# Fitting a minibinder to a DUF2218 domain-containing protein

The site on this bacterial DUF2218 domain-containing protein poses a mixed chemical problem. Acidic side chains and methionines share a helical surface, beside largely nonpolar strands and a polar, arginine-bearing loop. A binder has to cover the greasy parts without stranding the charges.

Target sequence: MTRSPRLRDDQVMERIVRPAVDRILRDGELDRLDIIEGRSRNLIDVRITVGDEVLTLPVTVPRADDDEAITEMAEHFFDMLQDEVAESSFAWGELRGQSP

Starting 64-residue minibinder: SIKALYQLYNYLRHNVDREIAWRFLEIYDEAEDAEDFVRRMKELLGDDYEEVEDHIERFVEEMA

Co-folded model of the target and the binder:
């Protein structure tokens, strides 16, 4: 019996990547957002371009039917992006994604 | 679990370096079993393995 396929890239974008990006990056900051295959079977890179800076974040892609893992990965992607942005030159030291 | 996986990733990223943390994720995805995983992590980390050994062993226990 074959296991469920991994979450498709359009669903990774919609359910894991976009929710974090929309909360953390400000209007006009995002230039490009790419999913890069090829590291290994279930490990992808998310490349986020902000002006001259490129942030690259690893995502271990969950199974498509594993909603709990998808939710967990979305939470961890948010945390990773928050850290990367706080270390970036365009937002040095800012903790983004918090409500005022 | 995803939580255990990214707890070790974050530890390696902040306490060793970013490339090591990325290689950990690749090794986890590719390894056949826990023995293969530990062997590849030892090759990756070399002398640094002793310094993070407790974290690696905890992760392996959580995977089982």
């Amino acid at each position: 019996m074959t296991r469920s396929p991994r979450l498709r890239d359009d669903q990774v974008m919609e359910r894991i990547v976009r929710p974090a990006v929309d909360r953390i990056l400000r209007d006009g900051e995002l230039d490009r957002l790419d999913i890069i295959e090829g590291r290994s079977r279930n490990l992808i890179d998310v490349r986020i371009t902000v002006g001259d800076e490129v942030l690259t974040l690893p995502v271990t892609v969950p199974r498509a039917d594993d909603d709990e893992a998808i939710t967990e990965m979305a939470e961890h992607f948010f945390d990773m992006l928050q850290d990367e942005v706080a270390e970036s030159s365009f937002a040095w030291g800012e903790l983004r994604g918090q409500s005022p | 679990s995803i939580k255990a996986l990214y707890q070790l990733y974050n530890y390696l990223r902040h306490n060793v370096d970013r490339e090591i943390a990325w290689r950990f994720l690749e090794i986890y995805d590719e390894a056949e079993d826990a023995e293969d995983f530990v062997r590849r992590m030892k090759e990756l980390l070399g002398d640094d393995y002793e310094e993070v050994e407790d974290h690696i062993e905890r992760f392996v226990e959580e995977m089982a």

Every structure and binding verdict here came from prediction, not measurement.

Initially, the binder's first helix lay across the target's helical surface and strands, while its second reached the loop from Arg39 to Asn42. Each variant was made from the best design so far, called the parent.

## Methionine in place of Ile2, arginine in place of Leu25 and Glu30

Incorporating these mutations was predicted to reduce affinity sharply. The old side chains had touched target residues including Met73, Pro58 and Ser40. The variant could not be placed reliably, so its contacts offered no explanation.

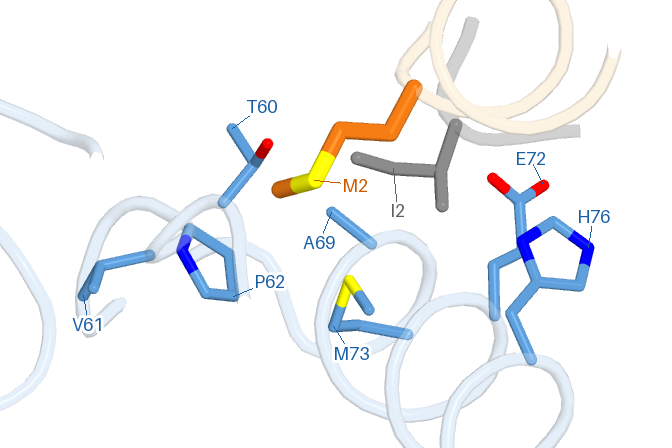
Methionine (orange) in place of Ile2 (gray), with target residues including Thr60, Ala69 and Met73 in blue. Throughout, dashed lines are the polar contacts of just the one model drawn; the text counts only contacts that most of the models share.

## Leucine in place of Ile2, proline in place of Asp29, lysine in place of Glu30

This variant's modelled grip was looser than the parent's. Leucine preserved the contacts of Ile2, but positions 29 and 30 let go of the target loop. Losing the hydrogen bonds to target Ser40, Arg41 and Asn42 plausibly hurt, though no mutation was isolated.

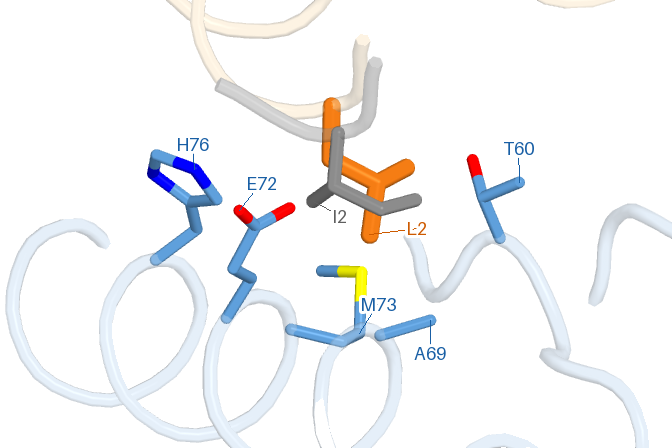
Leucine in place of Ile2, near target Thr60, Ala69, Glu72 and Met73.

## Asparagine in place of Lys3

The prediction for asparagine here: probably a better binder. Lysine had only grazed target Glu72 and His76, whereas asparagine hydrogen-bonded to both, suggesting that a short amide suited the spacing. This variant became the parent.

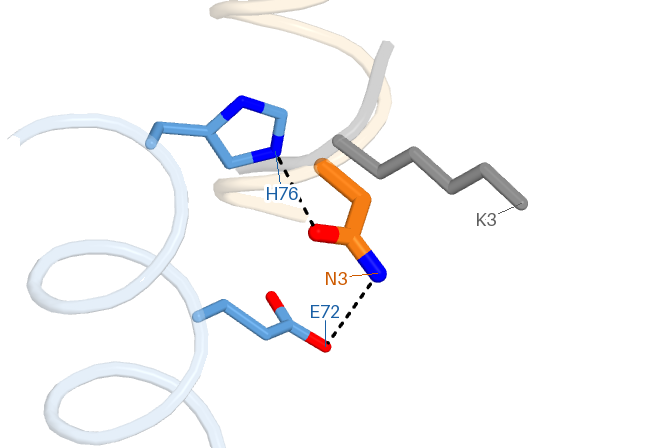
Asparagine in place of Lys3, beside target Glu72 and His76.

## Lysine in place of Asn10

Introducing this lysine was predicted to boost affinity. Asparagine had scarcely reached target His76 and Met80. The longer, positive lysine formed a salt bridge with target Asp79, the likely source of the gain, and was carried forward.

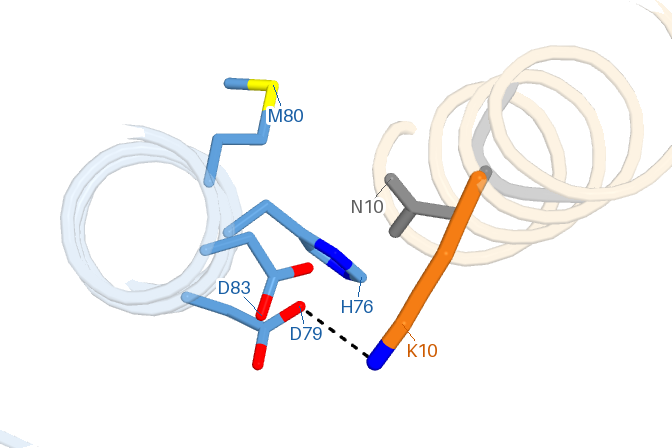
Lysine in place of Asn10, near target His76, Asp79, Met80 and Asp83.

## Leucine in place of Ile56

The leucine variant's computed hold was about as tight as before. Neither side chain, on the binder's fourth helix, made lasting contact with the target. The parent kept isoleucine.

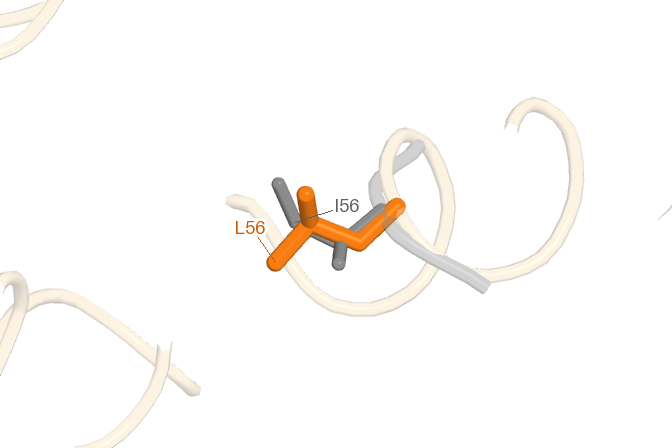
Leucine in place of Ile56, with no target residue close enough to draw.

## Lysine in place of Ile2

Lysine here was predicted to make a worse binder. Isoleucine had nestled against target Thr60, Ala69, Glu72 and Met73; lysine kept only Glu72, and binder Asn3 lost its side-chain hydrogen bonds. A charge seemed ill suited to this partly nonpolar patch.

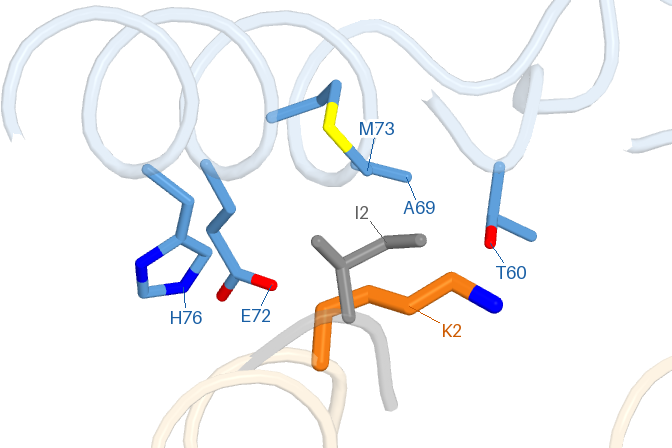
Lysine in place of Ile2, near target Thr60, Ala69, Glu72 and Met73.

## Aspartate in place of Gln7, leucine in place of Trp22, glutamine in place of Ala64

Together, these mutations raised the predicted affinity, and all were carried forward. Leucine kept tryptophan's contacts with target Arg39 and Pro58 but gave up Asp45, Thr56 and Leu57. Position 7 still only skimmed target His76, and position 64 stayed off the interface. Binder Lys10 gained a hydrogen bond to His76, but neither the contacts nor any single mutation clearly accounted for the improvement.

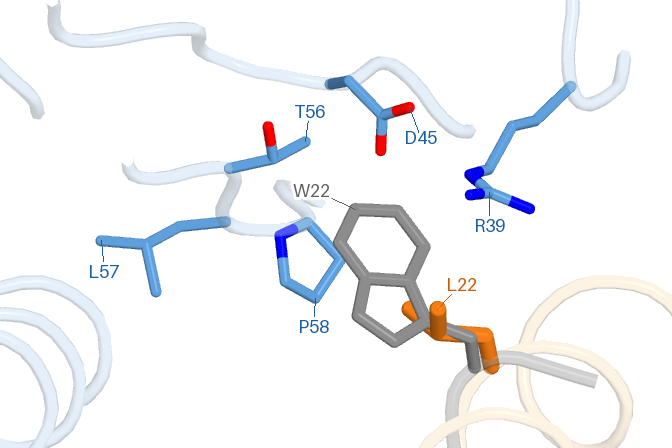
Leucine in place of Trp22, near target Arg39, Asp45, Thr56 and Pro58.

## Methionine in place of Glu26

The methionine variant's modelled grip was essentially unchanged, and the parent stood. Methionine still lay against target Arg39 and Leu43, but the salt bridge to Arg39 disappeared, as did the bond from binder Lys10 to target His76. Neither appeared essential.

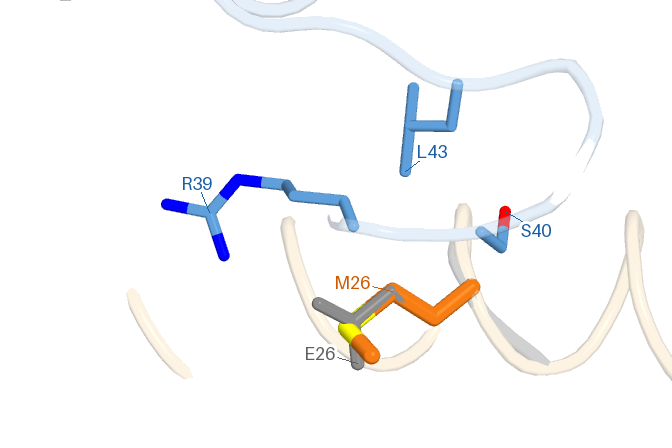
Methionine in place of Glu26, beside target Arg39, Ser40 and Leu43.

## Histidine in place of Tyr6

The computed verdict on histidine: probably a worse binder. Tyrosine had hydrogen-bonded to the backbone and side chain of target Thr60 while resting against Met73, His76 and Met80. The smaller ring lost Thr60 and Met73, and a new hydrogen bond to target Asp79 apparently could not compensate.

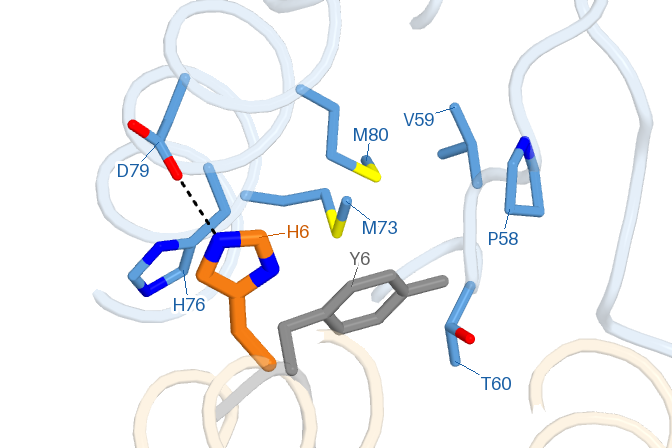
Histidine in place of Tyr6, near target Thr60, His76, Asp79 and Met80.

## Valine in place of Asp7

Incorporating valine was not expected to alter affinity appreciably. Both residues merely brushed target His76, which probably explained the indifference to such different chemistry. Aspartate stayed.

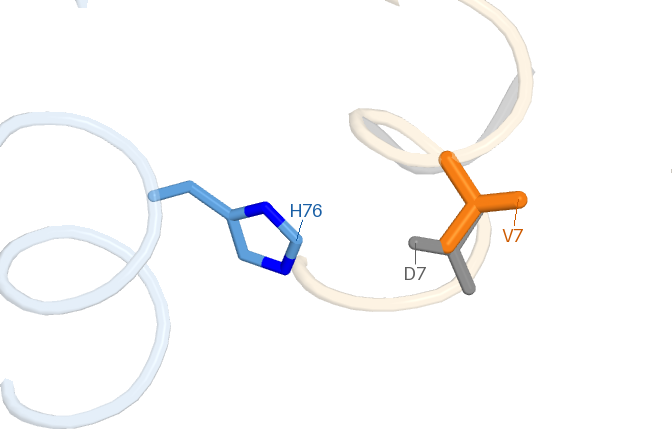
Valine in place of Asp7, beside target His76.

## Isoleucine in place of Tyr6

The isoleucine variant's predicted grip was far looser. It retained contact with target Met73 and His76 but lost Met80 and the hydrogen bonds to Thr60, while binder Ile2 and Asn3 also shed contacts. Hydrophobicity alone seemed a poor substitute for tyrosine's reach and hydroxyl.

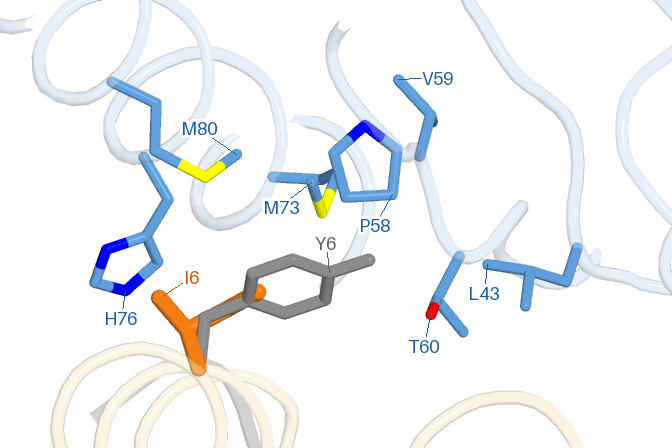
Isoleucine in place of Tyr6, near target Thr60, Met73, His76 and Met80.

## Aspartate in place of Asn3

Aspartate was predicted to be a roughly neutral change and was not adopted. It kept the backbone hydrogen bond to target Glu72 and the bond to His76, but traded the side-chain bond to Glu72 for a close approach of like charges. Its similar shape may have preserved enough of the fit.

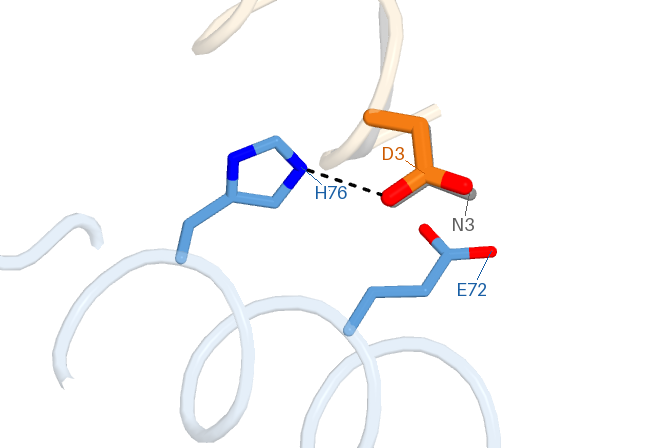
Aspartate in place of Asn3, beside target Glu72 and His76.

## Histidine in place of Asn3, leucine in place of Tyr9, tyrosine in place of Asp29

Combining these mutations cut the predicted affinity severely. In the parent, Asn3 had bonded to target Glu72 and His76, Tyr9 had covered target Pro58 and Met80, and Asp29 had held the target loop. No trustworthy arrangement emerged for the variant, leaving the cause unresolved.

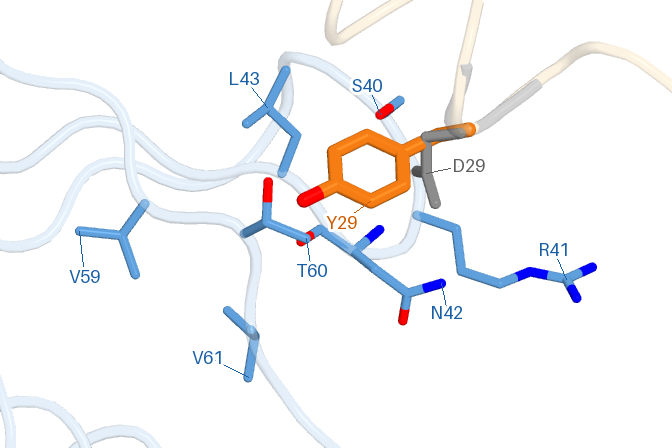
Tyrosine in place of Asp29, overlaid on the parent's pose near target Ser40, Arg41 and Asn42.

## Tyrosine in place of Asn3, tryptophan in place of Tyr6, threonine in place of Leu25

This variant's computed hold was much weaker. The new aromatics touched the target but lacked the old hydrogen bonds to its Glu72, His76 and Thr60, and binder Ile2 lost contacts too. Threonine kept leucine's contacts and added a bond to target Arg39. Extra bulk may have unseated the first helix, though the mutations' effects could not be separated.

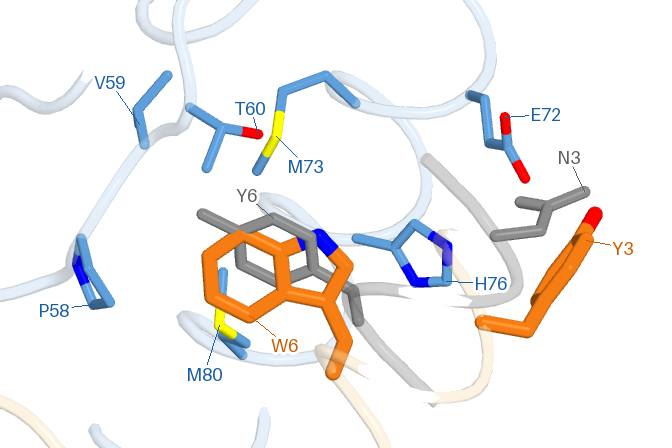
Tryptophan in place of Tyr6 and tyrosine in place of Asn3, near target Thr60, Glu72 and His76.

## Asparagine in place of Tyr6

The prediction for this asparagine: probably a far worse binder. It hydrogen-bonded to target His76 but abandoned Thr60, Met73 and Met80. A small polar group apparently could not span strand and helix as tyrosine had.

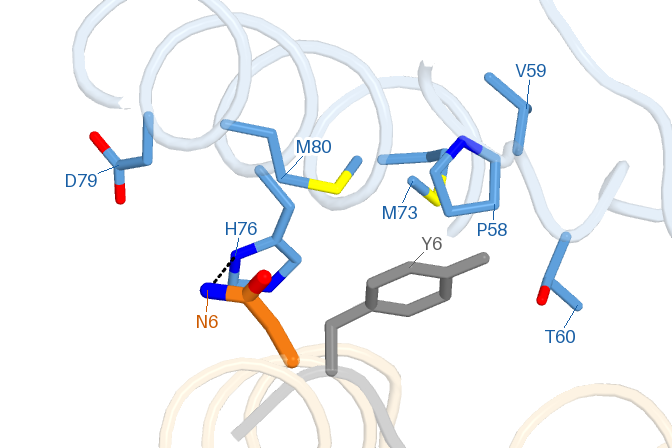
Asparagine in place of Tyr6, near target Thr60, Met73, His76 and Met80.

## Lysine in place of Ile2, revisited

Putting this lysine into the newer parent was predicted to reduce affinity greatly. Again it touched only target Glu72, and binder Asn3 lost its hold on that residue. Isoleucine probably helped seat its neighbour as well as covering target Ala69 and Met73.

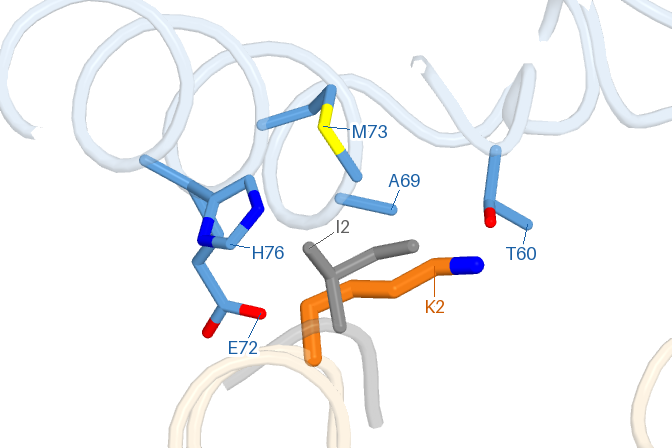
Lysine in place of Ile2, beside target Ala69, Glu72 and Met73.

## Serine in place of Leu5, histidine in place of Leu25, tryptophan in place of Glu26

This variant's modelled grip was far looser. Serine lost leucine's contact with target Thr60, and binder Ile2 slipped from target Thr60 and Glu72. Histidine and tryptophan kept their predecessors' neighbours, minus the salt bridge to target Arg39. Methionine had shed that bridge harmlessly, so its loss alone was an unlikely explanation.

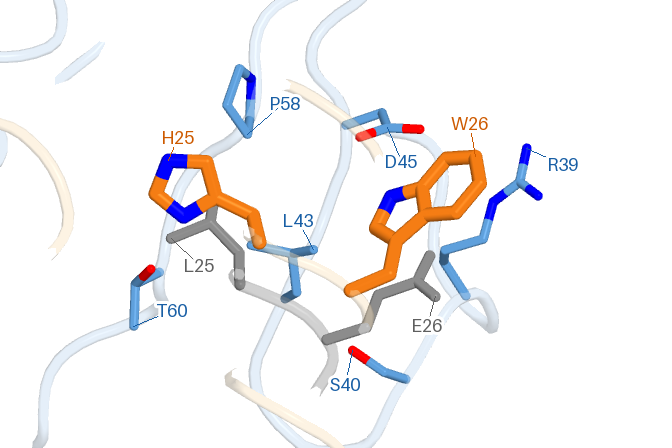
Tryptophan in place of Glu26 and histidine in place of Leu25, near target Arg39, Leu43 and Pro58.

## What this target wants from a binder

The best design carried asparagine in place of Lys3, aspartate in place of Gln7, lysine in place of Asn10, leucine in place of Trp22 and glutamine in place of Ala64. It was predicted to bind far better than the start, with a confidently modelled interface.

Final sequence: SINALYDLYKYLRHNVDREIALRFLEIYDEAEDAEDFVRRMKELLGDDYEEVEDHIERFVEEMQ

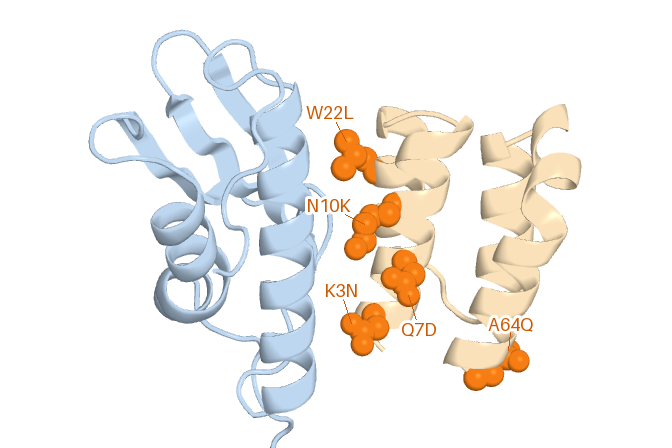
The final complex, with the target pale blue, the binder pale orange and side chains that differ from the start as orange spheres.

The predictions favored a first helix anchored by tyrosine at position 6, its ring against the target's methionines and its hydroxyl at Thr60. Around it, they favored a nonpolar residue at 2, a short hydrogen-bonding one at 3 for target Glu72 and His76, and lysine at 10 for target Asp79. Binder Arg13 and Arg18 made salt bridges to target Glu84 but were never varied.

Evidence on the second helix came mostly from combined mutations. It pointed tentatively to leucines at 22 and 25 over target Pro58, and aspartate at 29 for the target loop. Binder positions 7, 26 and 56 each tolerated a substitution.

The predictions argued against replacing Tyr6 or putting lysine at position 2 and, less certainly, against bulky rings at 3, polar residues at 5 and 25, and giving up the hydrogen bonds of Asp29.